# Substitutions in a minibinder against a HigA family antidote protein

The target is an addiction module antidote protein of the HigA family, from Acidobacteriota.

Target sequence: MSINRRGTPNWRVHPGEILREEFLKPMKMSAYALAKRIHVPVPRVNDIVLERRGISADTALRLARFFKTTEMFWLNLQDAYDVSRVKAECGAELERIEPLSGSSVRP

Starting binder sequence: SETTAEIYEKLEKELEENIPIDLKKFRKKGGSGPAVDAELKIIERALKRDRQRQLEEAAKELEEMEKQQ

All structures are computed, so every binding effect is a prediction rather than a measurement.

Round 1. The starting binder, the first reference, receives E to R at position 39 and I to A at position 43. E39 hydrogen-bonds to the backbone and side chain of target T70, and both residues touch target F73. With these substitutions, binding is expected to decrease. The binder shifts, with R39 against target F73 and A43 against target W11. The lost hydrogen bonds and the smaller hydrophobic side chain may both contribute.

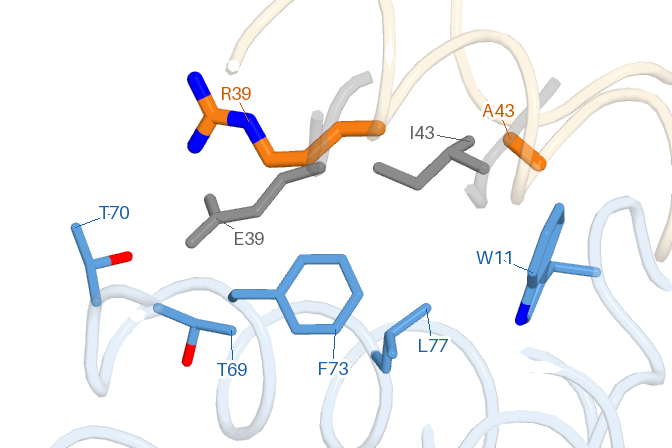
E to R at position 39 and I to A at position 43, with old side chains gray, new ones orange, and target W11, T70, F73 and neighbors blue. Each close-up shows one of several predicted models, with close polar atoms joined by dashes; the text goes by what most predictions agree on, which may be fewer bonds.

Round 2. The substitution is E to K at position 9, a first-helix site with no stable target contact. Placed in the reference, it shifts predicted binding favorably and is carried forward. K9 also stays off the target, while binder E61 gains contact with target I3 and binder D50 loses its salt bridge to target R12. The contacts do not clearly explain the gain.

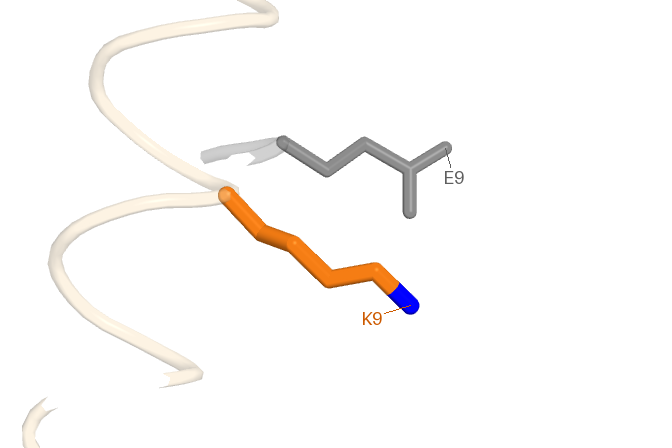
E to K at position 9, with the old binder overlaid on the new pose and no target residue close enough to draw.

Round 3. The substitutions are R to P at position 45, R to Y at 53, Q to R at 54 and L to R at 62. R45 and R53 form salt bridges with target E22 and E17, respectively; Q54 touches target R12, and L62 target I3. The binder is now predicted to bind far less readily. It cannot be placed reliably on the target. Proline may disrupt the second helix, and removing arginines opposite glutamates could add to the damage.

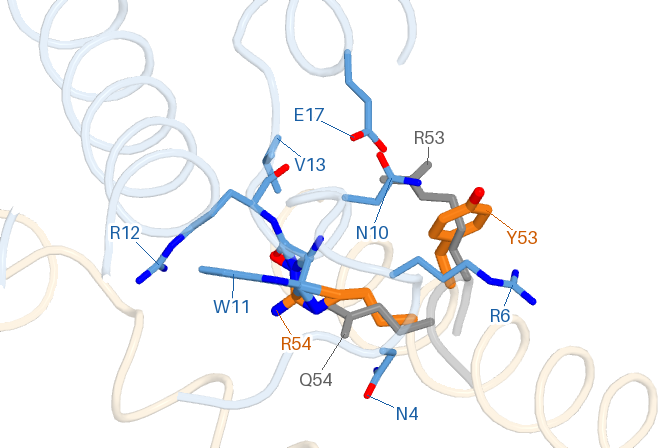
Q to R at position 54 and R to Y at position 53, near target W11, R12, V13 and E17.

Round 4. This round makes F to L at position 26 and K to H at 28. F26 lies against target F73, N76 and L77, and K28 against target T70. The pair appears to impair modeled binding. Neither new residue keeps a stable contact, and binder K25 loses its backbone hydrogen bond to target N76. Leucine may lack the reach for this patch, although its effect is not isolated.

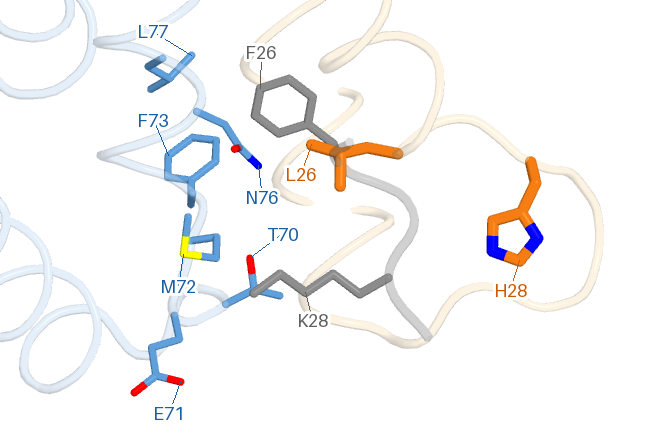
F to L at position 26 and K to H at position 28, near target T70, F73, N76 and L77.

Round 5. The variant combines E to R at position 39, R to A at 49, A to I at 58 and E to L at 61. E39 hydrogen-bonds to target T70 and E61 to the backbone of target I3. R49 forms salt bridges with target E17 and E22, while A58 has no stable partner. The variant is predicted to bind much less strongly. No reliable binding arrangement emerges, plausibly because polar anchors disappear along the second helix.

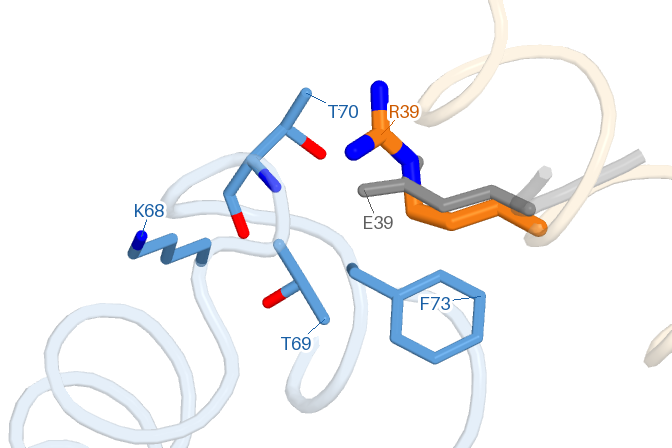
E to R at position 39, overlaid on the reference pose beside target K68, T69, T70 and F73.

Round 6. The substitution is A to K at position 5, which makes no lasting target contact. Binding is expected to stay about level with the reference, which is retained. K5 likewise finds no partner, suggesting that added positive charge here matters little.

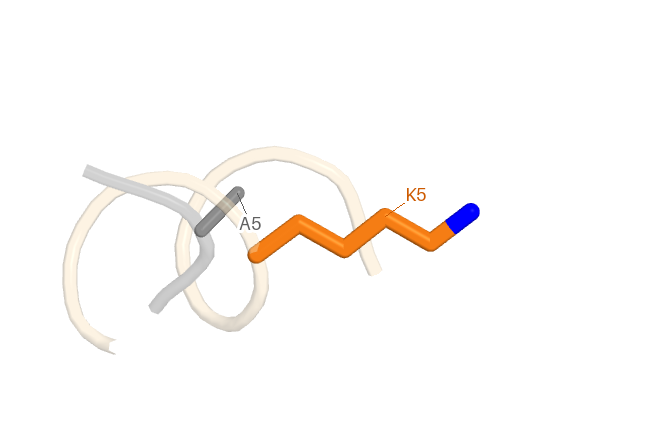
A to K at position 5, with no target residue close enough to draw.

Round 7. The binder receives E to Y at position 39 and R to K at 45. E39 hydrogen-bonds to target T70, and R45 pairs with target E22. Placed in the reference, the substitutions shift predicted binding very unfavorably. K45 preserves the salt bridge, but Y39 touches only target F73, and the binder moves, taking its P20 and I21 off target W11. Loss of the bonds to target T70 is the likelier cause, though the substitutions are not separated.

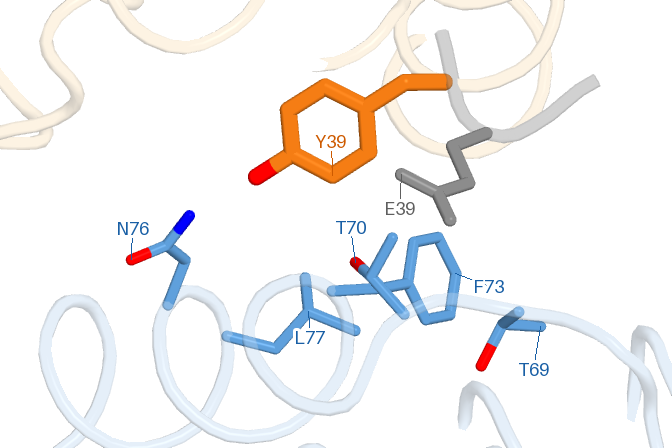
E to Y at position 39, near target T70, F73, N76 and L77.

Round 8. The substitutions are E to I at position 39 and I to L at 42. E39 engages target T70 and F73, while I42 sits among target I18, E22, F23 and F73. The binder is now expected to bind less readily. In a shifted pose, L42 keeps the same neighbors, whereas I39 only grazes target F73. A hydrocarbon side chain cannot accept hydrogen bonds from target T70, which may account for the decline.

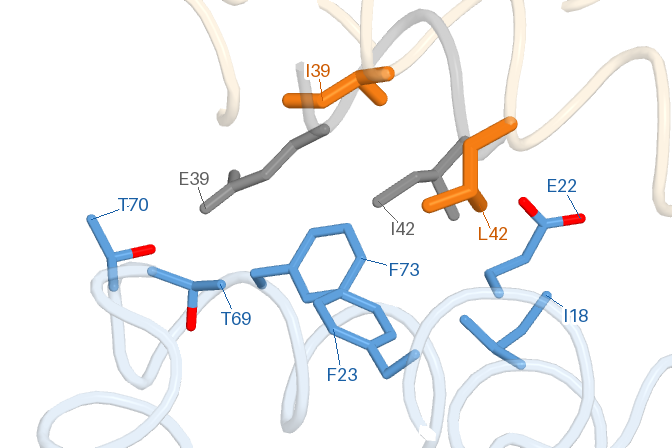
I to L at position 42 and E to I at position 39, near target I18, E22, F23, T70 and F73.

Round 9. This round makes E to F at position 14, K to N at 28, R to H at 45 and R to Y at 53. E14 brushes target G7 and T8, K28 touches target T70, and the arginines pair with target E22 and E17. The set appears to impair modeled binding severely, leaving the binder's placement uncertain. As in round 3, both arginines give way to largely neutral residues, so lost charge pairing is a plausible shared cause.

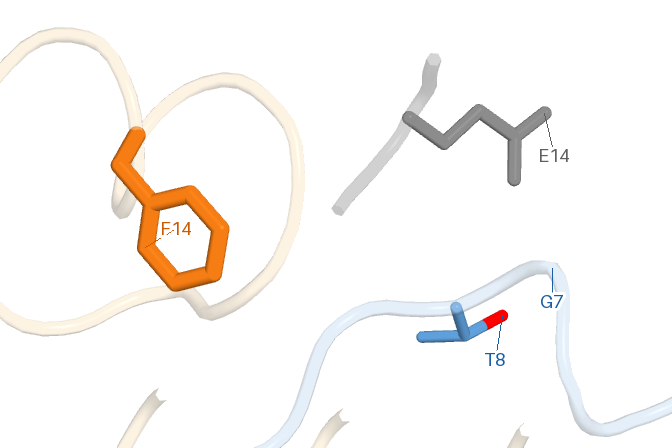
E to F at position 14, overlaid on the reference pose beside target G7 and T8.

Round 10. E to R at position 39 is tested alone, replacing the glutamate that hydrogen-bonds to target T70 and touches target F73. The variant is predicted to bind far less strongly. R39 retains only the contact with target F73, and the binder shifts. This isolates position 39: arginine is longer and donates hydrogen bonds, so it probably cannot fill a site suited to a carboxylate acceptor.

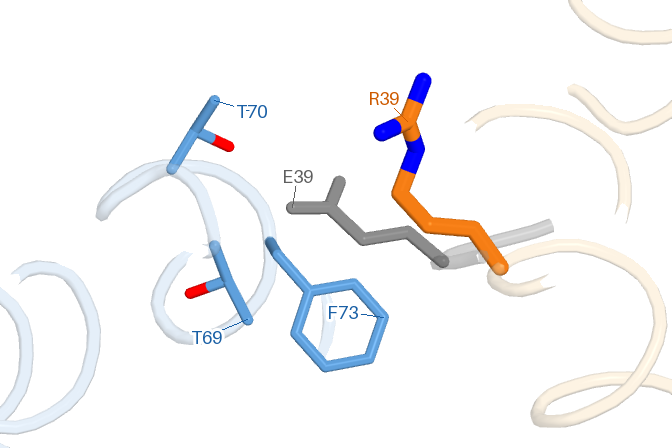
E to R at position 39, near target T69, T70 and F73.

Round 11. The variant carries D to N at position 22 and A to V at 35. D22 has no stable contact, and A35, on the second helix, only skims target K68 and T70. With both changes, binding is expected to increase greatly, and the variant becomes the reference. N22 meets target W11, and V35 rests on target T69 and T70. Binder F26 also reaches target W11 as binder P20 and I21 leave it. Valine's extra bulk and the removal of a charge beside the target tryptophan may both improve packing.

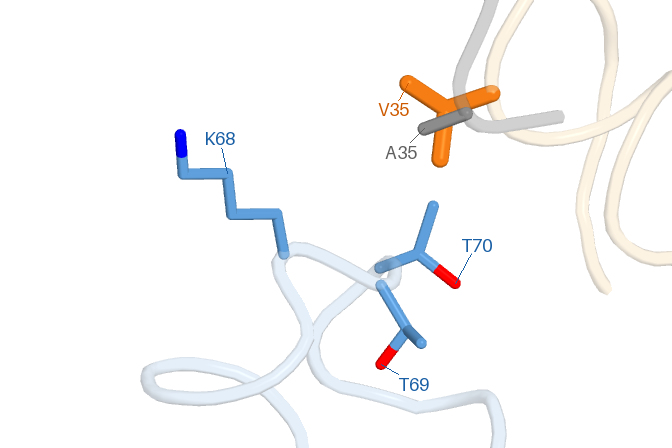
A to V at position 35, near target K68, T69 and T70.

Round 12. The substitutions are F to M at position 26, V to P at 35, E to K at 56 and M to K at 65. F26 contacts target W11, N76, L77 and A80, V35 contacts target T69 and T70, and the others have no regular partner. In the reference, this set shifts predicted binding very unfavorably. The binder moves, M26 meets target F73 and N76, P35 merely grazes target K68, and the lysines remain free. Proline may distort the helix and forfeit valine's packing, but no single cause is established.

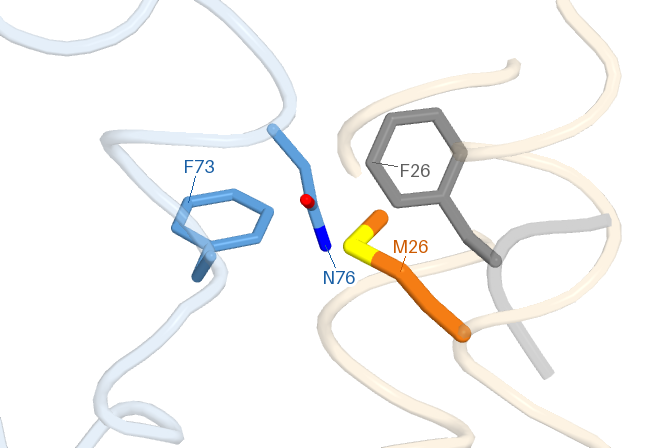
F to M at position 26 near target F73 and N76, with the old binder overlaid on the new pose.

Round 13. The binder receives T to A at position 4, N to E at 18, P to E at 20 and F to M at 26. T4 and P20 lack stable contacts. N18 touches target T8 and hydrogen-bonds to the backbone of target P9 and N10, while F26 covers target W11, N76, L77 and A80. The binder is now predicted to bind more readily and becomes the reference. E18 touches target N10 and forms a salt bridge with target R12, and M26 keeps the phenylalanine's partners except target A80. A4 brushes target M1, and E20 stays free. The new charge pair may help, as may new contacts of binder I7 and L11 with target M1 and R5. Methionine is evidently tolerated in this combination.

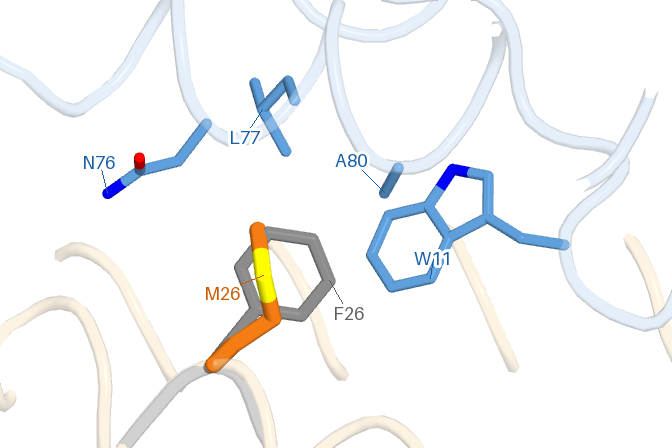
F to M at position 26, near target W11, N76, L77 and A80.

Round 14. This round makes R to D at position 49 and A to H at 58. R49 pairs with target E17 and E22 and touches target E21, while A58 lightly contacts target I3. The pair appears to impair modeled binding greatly, and no dependable pose results. Aspartate would face a cluster of target glutamates, making repulsion a likely reason, although histidine may contribute.

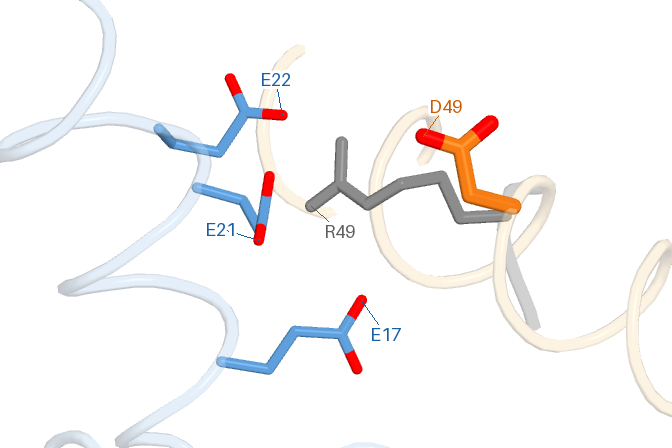
R to D at position 49, overlaid on the reference pose beside target E17, E21 and E22.

Round 15. The variant combines M to T at position 26, K to T at 29, L to I at 47 and D to Q at 50. M26 and L47 both lie against target W11, while K29 and D50 form salt bridges with target D79 and R12, respectively. The variant is predicted to bind much less strongly. In an altered pose, T26 and I47 only graze target N76 and V13, and T29 meets target M72. Q50 hydrogen-bonds to the backbone of target N10 and R12, but this apparently cannot offset the lost salt bridges and hydrophobic packing.

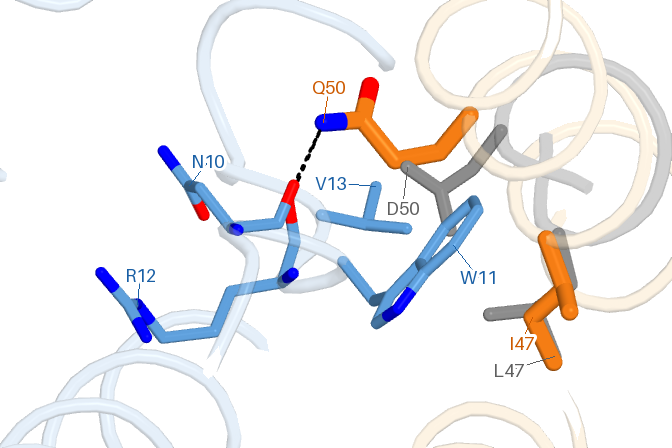
D to Q at position 50 and L to I at position 47, near target N10, W11, R12 and V13.

Round 16. The substitutions are R to Y at position 49 and R to F at 53. Both arginines form salt bridges with target E17, and R49 also pairs with target E22. Binding is expected to decrease relative to the reference. Y49 makes only marginal contact with target E22, and F53 has no lasting partner. Neutral aromatic rings probably cannot replace positive charge against this acidic helix.

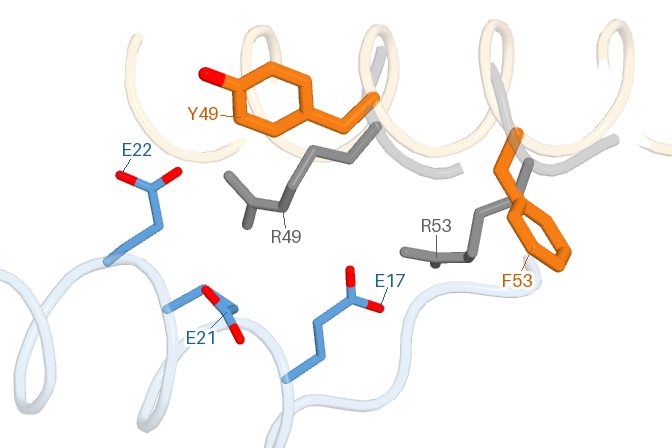
R to Y at position 49 and R to F at position 53, near target E17, E21 and E22.

The best design is the round 13 variant, which includes the substitutions of rounds 2 and 11. It is predicted to bind far better than the starting binder, and its interface is modeled with confidence.

Final binder sequence: SETAAEIYKKLEKELEEEIEINLKKMRKKGGSGPVVDAELKIIERALKRDRQRQLEEAAKELEEMEKQQ

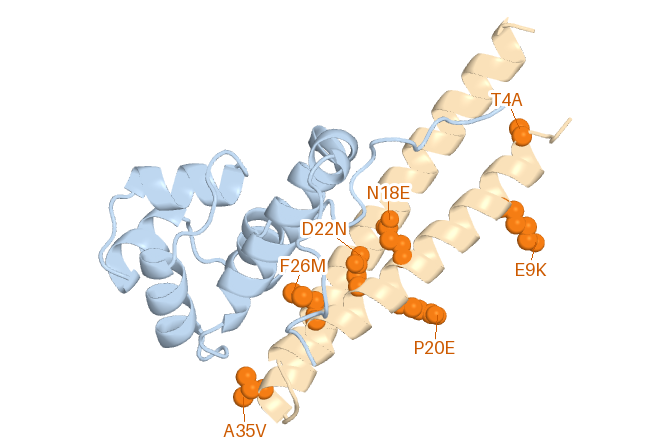
The final complex, with the target pale blue, the binder pale orange and side chains that differ from the start as orange spheres.

The predictions favor a second helix with glutamate at position 39 to hydrogen-bond with target T70, arginines at 45, 49 and 53 facing target E17 and E22, and aspartate at 50 opposite target R12. Hydrophobic binder residues I42, I43, A46 and L47 cover target F23, F73, I18 and W11. Glutamate at 39 has the most direct support, since the other interface preferences rest on combined substitutions or on contacts alone.

Around this core, the favored binder has valine at 35 against target T69 and T70, neutral asparagine at 22 and methionine or phenylalanine at 26 against target W11, glutamate at 18 near target R12, and lysine at 29 near target D79. Lysine at 9 is favored without a clear structural reason. The predictions argue against replacing E39, putting neutral or acidic residues opposite the target's glutamates, shortening the side chain at 26, and introducing proline into the second helix.